# Substitutions in an antibody Fv against an SRPBCC family protein

The target was an SRPBCC family protein from Rhodospirillales.

Target sequence: MASRNIAFNLVVKAPRPAVFAWLGDHEKFGSLLPGRTKRIIDGTGPGGVNGAGSVRRVSFGVSYTDEKVTALIPDEYVEYTVIEGSPVKNHLGCIRLTDTADGGTEIDYRITFDPRISFLGAPTEMLVRHILGGGLAKLKQRVERAA

Starting Fv, numbered sequentially along each chain: VH: EVQLVQSGAEVKKPGASVKVSCKASGYTITDYGTYWVRQAPGQGLEWIGEIDLLLDYTNFNEKFKSRATLTVDTSTSTAYLELSSLRSEDTAVYYCARASSPSYWGQGTLVTVSS VL: DIQMTQSPSSLSASVGDRVTITCKASQNIYFLLAWFQQKPGKAPKGLIYSAATLQSGVPSRFSGSGSGTDFTLTISSLQPEDFATYYCQQTFITPLTFGQGTKVEIK

Here is the predicted structure of the unmutated complex.
């Protein structure tokens, strides 16, 4: 049963605060995804209500996944893990933003997990690539248009 | 235990409206969405729409969007489907279900539309 | 909308038989598929969600497999209480569409 690894690397022509206004806000970024996203537990640590300790529910049809933010550095970094609902274990999602030379932002978004059921690993990876890839493309479009 | 109990059967004339209730117990109704499905006699299952107060969202099958209204009364833990401008082809058993995995279903409400 | 096509539409089987029902989606739904059982005059009862996960209280003779567009429900040894109509439902994108159903009848 092999671990799954997903990486997204893209450049957005906007400063990090403009990009992080979406990626650091559960419901704002969730609005660009198929399905629904809601913060169900507010963070009590660094980063406020969207920060460490916060939990978001991501729903598709009748299925849901609860994700807990384990670290957040404003305009720079978000780390989260699945705590409920998905057929995964040992999940880690990491988003890092860095400046580009021309005033833009490079997004480095990496996800690793082990499937709970072996044959569900590939379809789970494909779903994550589809959902987040589409969401990141929409984020780029929205943020660049507003700039 | 999770239970969804629906209102009783209804007989309506074409052009009327019907409002079906779905009372939830064994869970907090605002923690999950509620969706509605219908089944015409001898036919398969057709999804109508969903309402979810936690996620602040309502969505419909386009076929029903202009005629269907979904609401939740949190004080009575009851979801409602209202379908207006009824036609004979709206004759069906209407089910509510909790939008979750696993799902839980009401017992069904027969709505008969006849002139 | 995602179309769900079940086959066969009906089948006849004896107690103890292995029964296989297939469900095909018109586009990739990954693992987001549920299976339901419905007896006459009753609401559908969930059997399997997320393609392969048994609901609590469902006998282990039921199993689900498949991903992407092709999914299978298997009953390893048919019991008298399993004579019913079975539906698949995609749970990926609204509207949450169902297959046409498969009626399992006593031979």
């Amino acid at each position: 049963m092999a671990s799954r690894n997903i990486a997204f690397n893209l450049v957005v022509k906007a400063p990090r605060p403009a990009v992080f206004a979406w990626l650091g806000d559960h419901e704002k970024f969730g609005s660009l995804l198929p399905g629904r996203t809601k913060r169900i537990i507010d963070g009590t640590g660094p980063g406020g209500v969207n920060g460490a300790g916060s939990v978001r529910r991501v729903s598709f049809g009748v299925s849901y996944t609860d994700e807990k933010v384990t670290a957040l550095i404003p305009d720079e970094y978000v780390e989260y893990t699945v705590i409920e609902g998905s057929p995964v274990k040992n999940h880690l999602g990491c988003i890092r933003l860095t400046d580009t030379a021309d005033g833009g932002t490079e997004i480095d978004y990496r996800i690793t997990f082990d499937p709970r059921i072996s044959f569900l690993g590939a379809p789970t990876e494909m779903l994550v690539r589809h959902i987040l890839g589409g969401g990141l493309a929409k984020l780029k479009q929205r943020v660049e248009r507003a700039a | 235990e999770v239970q969804l109990v629906q209102s009783g059967a209804e007989v309506k004339k074409p052009g009327a409206s019907v409002k079906v209730s779905c009372k939830a117990s064994g869970y907090t109704i605002t923690d999950y969405g509620t969706y509605w499905v219908r089944q015409a006699p001898g036919q398969g299952l057709e999804w109508i729409g969903e309402i979810d107060l936690l996620l602040d969202y309502t969505n419909f099958n386009e076929k029903f969007k202009s005629r269907a209204t979904l609401t939740v009364d949190t004080s009575t833990s009851t979801a409602y489907l209202e379908l207006s401008s009824l036609r004979s082809e709206d004759t069906a058993v209407y089910y509510c279900a909790r939008a979750s995995s696993p799902s839980y279903w009401g017992q069904g409400t027969l709505v008969t539309v006849s002139s | 909308d995602i179309q769900m096509t079940q086959s066969p539409s009906s089948l006849s089987a004896s107690v103890g038989d292995r029964v296989t029902i297939t469900c095909k989606a018109s586009q990739n739904i990954y693992f987001l598929l549920a299976w339901f059982q419905q007896k006459p005059g009753k609401a559908p009862k969930g059997l399997i969600y997320s393609a392969a996960t048994l609901q609590s209280g469902v006998p282990s003779r039921f199993s689900g497999s498949g991903s992407g567009t092709d999914f299978t429900l298997t009953i390893s040894s048919l019991q008298p209480e399993d004579f019913a109509t079975y539906y698949c439902q995609q749970t990926f994108i609204t509207p949450l569409t169902f297959g046409q159903g498969t009626k399992v009848e006593i031979k």

All structures and changes in binding described here were predicted, not measured.

## 1. VH S100Y/VL Y30A

In the starting design, the first reference, VH S100 only grazed target V62, while VL Y30 lay against target helix residues P123, M126 and L127. When both substitutions were introduced, binding was predicted to weaken greatly. The candidate could not be placed reliably on the target and was dropped. Lost helix contact or crowding by the new tyrosine could have been responsible.

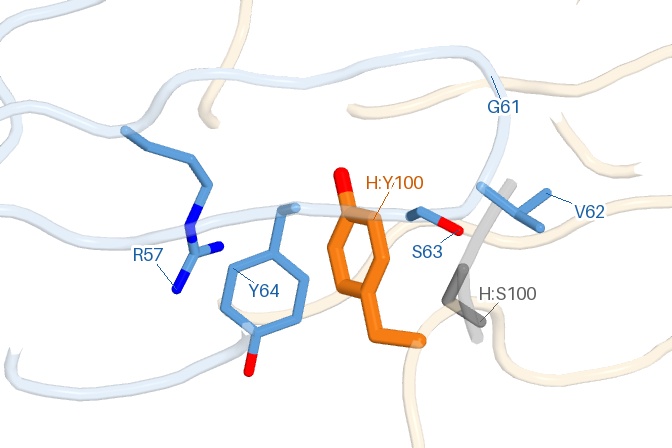
VH S100Y near target R57, G61, V62, S63 and Y64, with the old side chain gray, the new one orange and target residues blue. Dashes in these pictures mark polar contacts in a single prediction; the text follows the consensus of the predictions, so the two can differ.

## 2. VL F92A

VL F92, in CDR-L3, rested on target L127. Given alanine here, the model expected much diminished binding, so the reference stood. VL A92 made a backbone hydrogen bond with target G61, while that between VH S101 and target V62 disappeared. The new bond probably could not replace the ring's hydrophobic contact.

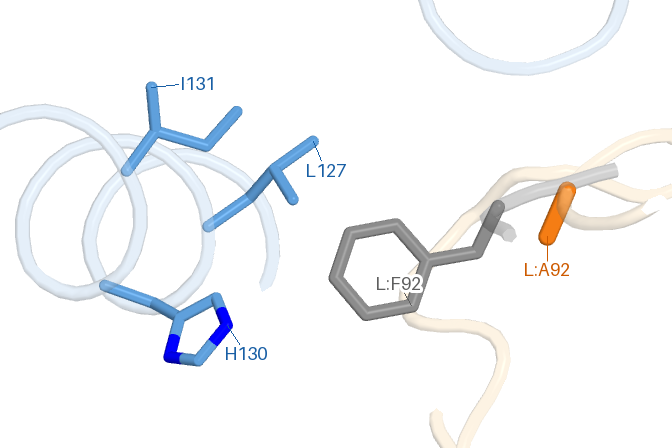
VL F92A with target L127, H130 and I131.

## 3. VL N28K

VL N28, in CDR-L1, scarcely reached target M126. Benchmarked against the reference, the lysine candidate ranked lower for predicted binding and was set aside. Lysine leaned on target M126, but VH S101 lost its backbone-to-backbone bond with target V62. A peripheral gain may have disturbed the fit elsewhere.

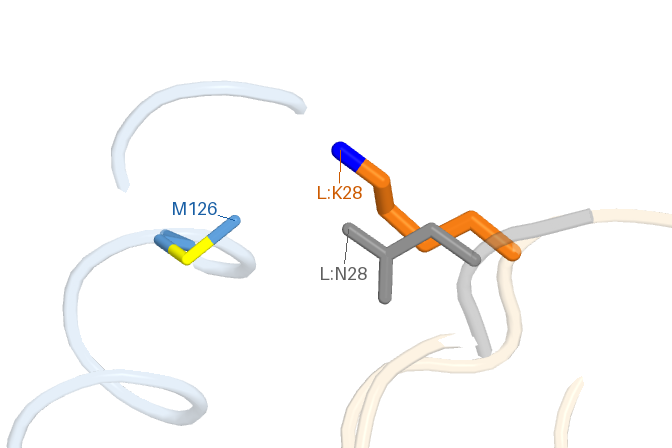
VL N28K beside target M126.

## 4. VH A99M/VL F31D

VH A99, in CDR-H3, brushed target V62, and VL F31, in CDR-L1, covered target P87, T124 and L127. Versus the reference, this pair was predicted to bind far worse. It yielded no dependable complex and was discarded. Aspartate would be costly to bury against a largely nonpolar patch, although the methionine may also have contributed.

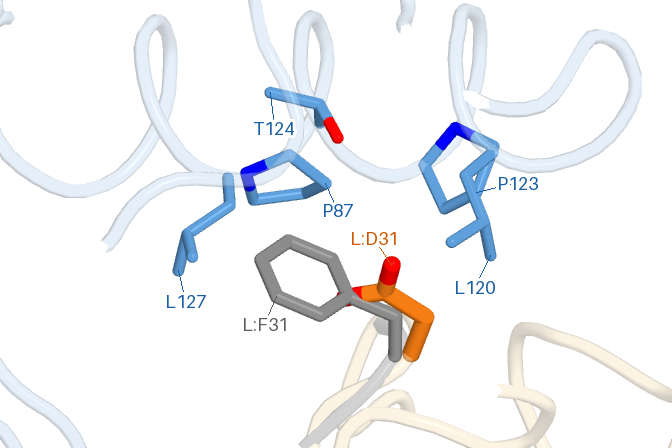
VL F31D, overlaid on the reference pose, with target P87, L120, P123, T124 and L127.

## 5. VL F92E

Glutamate replaced the VL F92 ring that contacted target L127. With this substitution, computed binding weakened sharply, and phenylalanine stayed. Glutamate only skimmed target F60 and G61, although VL L32 gained contact with target F60. Together with the alanine result, this suggested a need for hydrophobic bulk here.

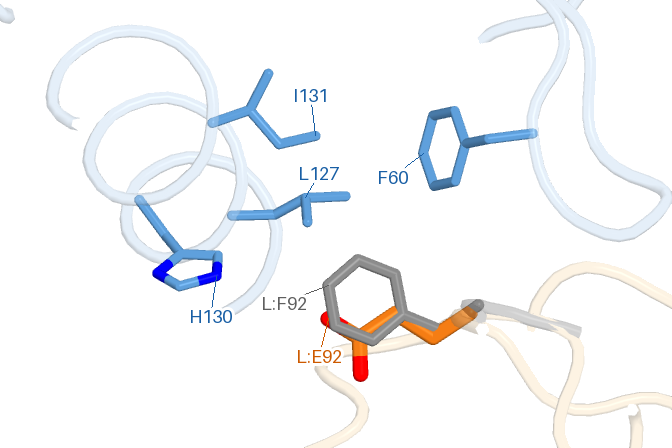
VL F92E with target F60, L127, H130 and I131.

## 6. VH S101V/VL T91L

VH S101, in CDR-H3, hydrogen-bonded to target S63 and the backbone of target V62, which VL T91 of CDR-L3 also touched. Given both substitutions, the model expected diminished binding, and neither was kept.

VL L91 still met target V62, but VH V101 gave up serine's hydrogen bonds for only marginal contact. VH Y57 also lost its hydrogen bond to target R36. Uncompensated loss of polar bonds was a plausible cause, as was excess bulk at VL 91.

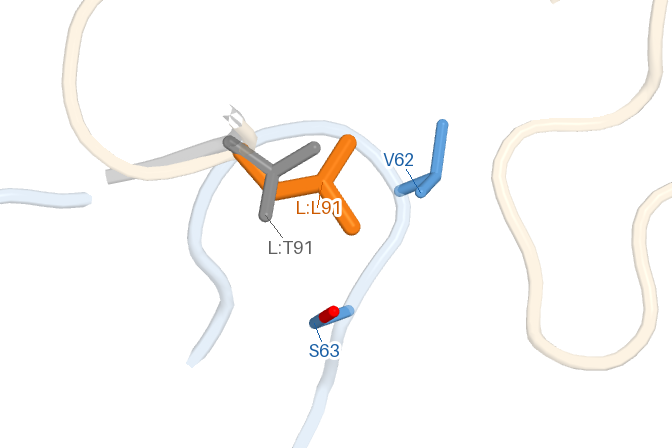
VL T91L with target V62 and S63.

## 7. VH S101L

Here VH S101, the hydrogen-bonding partner of target V62 and S63, was changed alone. Benchmarked against the reference, the leucine candidate ranked higher for predicted binding and became the new reference.

Leucine settled against both target residues, and VL L32 reached target F60. Contacts of VH L54 with target K38 and VH L55 with target R36 were lost. Leucine extends farther than valine, perhaps enough for its packing to repay the missing hydrogen bonds.

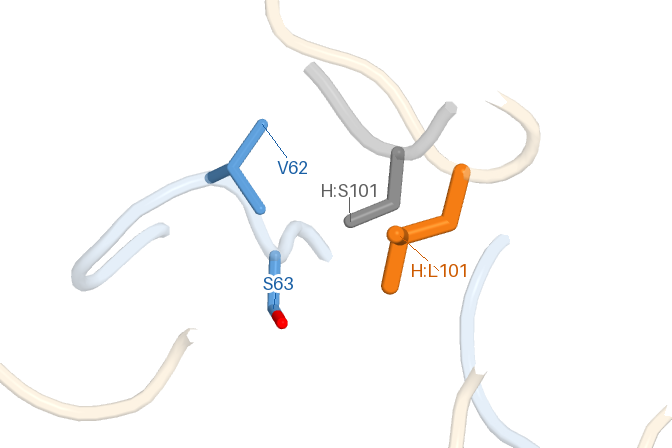
VH S101L with target V62 and S63.

## 8. VH L55E

VH L55, in CDR-H2, now lay along target K38 and R57. Versus the reference, the glutamate candidate was predicted to bind worse, so leucine remained.

Glutamate formed a salt bridge with target R36 and a hydrogen bond to target S59, and CDR-L3 gained contacts with target V62 and S63. However, VH Y57 lost its hydrogen bond to target R36, while VL Y30 and L32 parted from target H130 and F60, respectively. Charge pairing apparently did not cover these losses and the cost of desolvating a carboxylate.

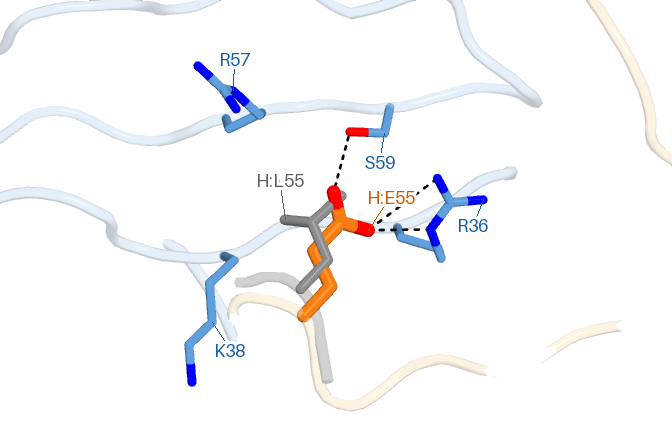
VH L55E with target R36, K38, R57 and S59.

## 9. VL A52V/T91S

VL A52, in CDR-L2, touched target F119, and VL T91 touched target V62. When both substitutions were introduced, predicted binding improved, and the candidate became the reference.

VL V52 spread across target I117, F119 and L120. VL S91 stayed against target V62 and added a backbone hydrogen bond to it, and VL L96 also gained contact there. Valine may have covered the hydrophobic patch more fully, while the smaller serine may have let the backbones approach. Their contributions were not separated.

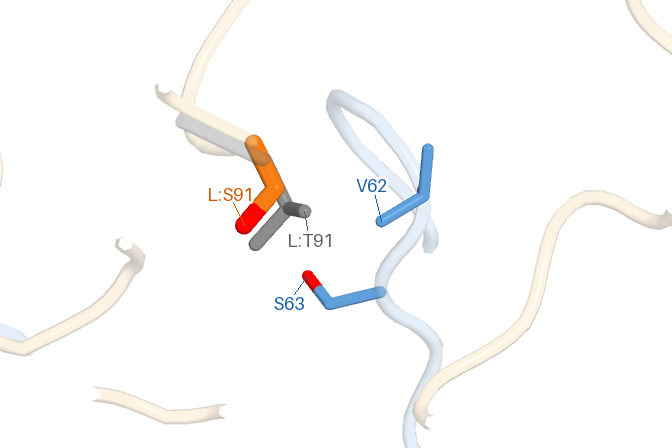
VL T91S with target V62 and S63.

## 10. VH Y32M

VH Y32, in CDR-H1, sat against target Y64. Given methionine, the model expected greatly diminished binding, and tyrosine was retained. No trustworthy pose emerged, so contacts could not explain the result. A flexible side chain may have been a poor replacement in an aromatic pairing.

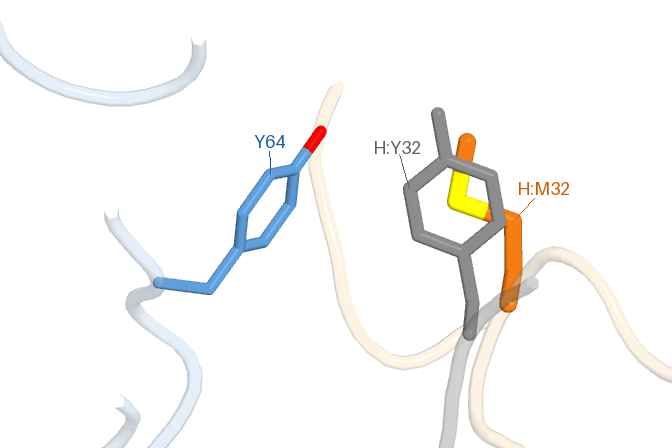
VH Y32M, overlaid on the reference pose, with target Y64.

## 11. VH L54N

VH L54, in CDR-H2, contacted target I40 and R57. Benchmarked against the reference, the asparagine candidate ranked lower for computed binding and was not adopted.

Asparagine met target K38 instead, and VL L32 gained contact with target L127. Meanwhile, target R57 lost its hydrogen bond with VH D31 and its packing with VH L55, and VH Y32 left target Y64. A nonpolar residue here seemed to help seat the neighboring loops.

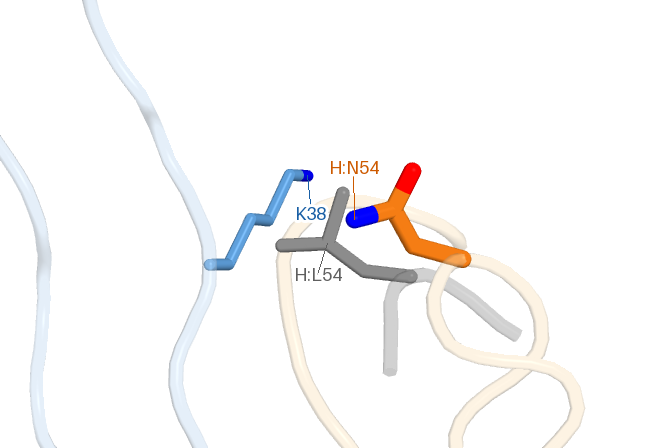
VH L54N with target K38, the earlier binder overlaid on the new pose.

## 12. VH A99K

VH A99 made only glancing contact with target V62. Versus the reference, the lysine candidate was predicted to bind better, and it took over as the reference.

Lysine ran along target V62 and Y64 and hydrogen-bonded to target S59. VH D52 and the backbone of VH G33 gained hydrogen bonds to target Y64, although VH Y35 lost contact with target V62. Lysine probably suited this site because its hydrocarbon stem could pack while its amine reached a polar partner.

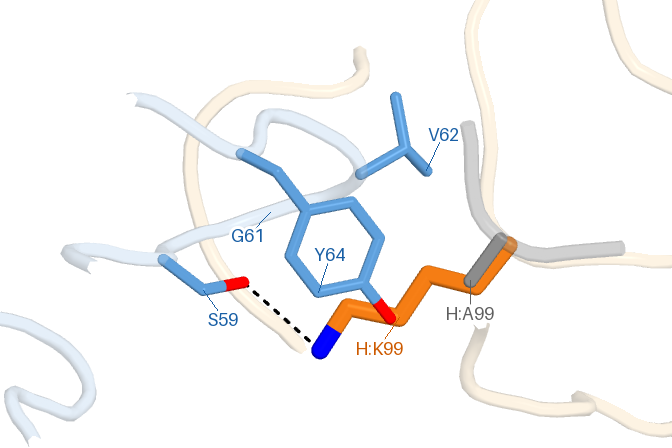
VH A99K with target S59, G61, V62 and Y64.

## 13. VH L54I

VH L54 still lay against target I40 and R57, and now also made a backbone hydrogen bond to target K38. When isoleucine was introduced, predicted binding stayed about the same, leaving the reference unchanged. Isoleucine touched those residues only lightly, so the contacts did not explain the tie. Hydrophobic character, which asparagine lacked, may have mattered more than exact shape.

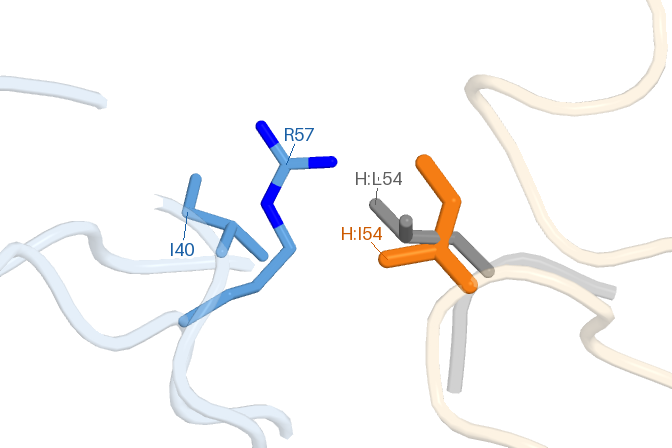
VH L54I with target I40 and R57.

## 14. VH D52I/VL L32Y

VH D52, in CDR-H2, hydrogen-bonded to target Y64, while VL L32, in CDR-L1, just reached target F60 and L127. Given this pair, the model expected severely diminished binding. The candidate had no reliable pose and was dropped. Isoleucine cannot form side-chain hydrogen bonds, and tyrosine may have crowded the interface, but neither effect was isolated.

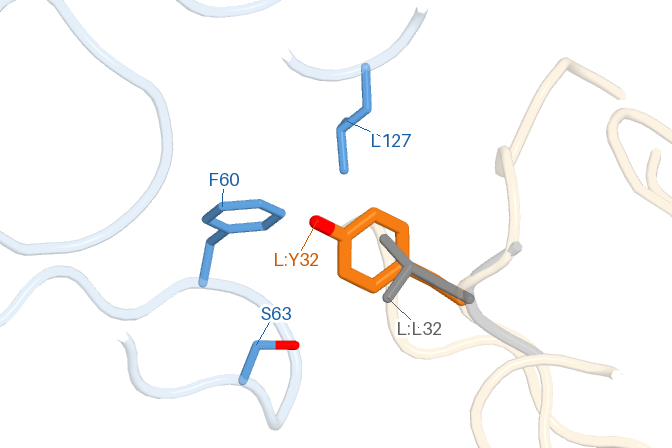
VL L32Y, overlaid on the reference pose, with target F60, S63 and L127.

## The resulting design and the target's preferences

The best design was candidate 12, carrying VH A99K/S101L and VL A52V/T91S. It was predicted to bind far better than the starting Fv, through a confidently modeled interface.

Final sequence: VH: EVQLVQSGAEVKKPGASVKVSCKASGYTITDYGTYWVRQAPGQGLEWIGEIDLLLDYTNFNEKFKSRATLTVDTSTSTAYLELSSLRSEDTAVYYCARKSLPSYWGQGTLVTVSS VL: DIQMTQSPSSLSASVGDRVTITCKASQNIYFLLAWFQQKPGKAPKGLIYSAVTLQSGVPSRFSGSGSGTDFTLTISSLQPEDFATYYCQQSFITPLTFGQGTKVEIK

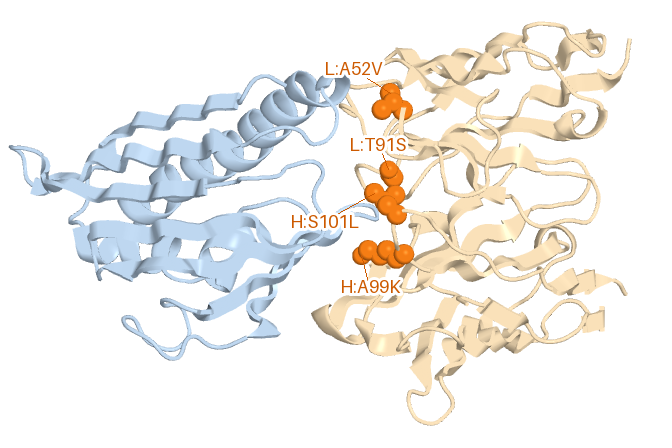
The final complex, with the target pale blue, the binder pale orange and side chains that differ from the start as orange spheres.

The predictions favored a binder that enclosed the target segment from S59 to Y64. Around target V62, this meant a long, polar-tipped lysine at VH 99, leucine at VH 101 and backbone hydrogen bonding from a small residue at VL 91. Target Y64 was met by an aromatic ring at VH 32 and a hydrogen-bonding aspartate at VH 52.

Against the target helix around L127, they favored aromatic residues at VL 30, 31 and 92, with the clearest evidence at VL 92. Valine at VL 52 extended this nonpolar coverage, though it was tested only alongside VL S91. On the target strands bearing R36, K38 and R57, they favored aliphatic residues at VH 54 and 55, despite the positive charges nearby.

The predictions argued against shrinking or charging VL F92, replacing the VH Y32 ring with methionine, and making the CDR-H2 leucines polar. Less certainly, they discouraged added bulk at VH 100, VL 32 and VL 91. A new contact, even a salt bridge, had to be weighed against what was lost elsewhere in the interface.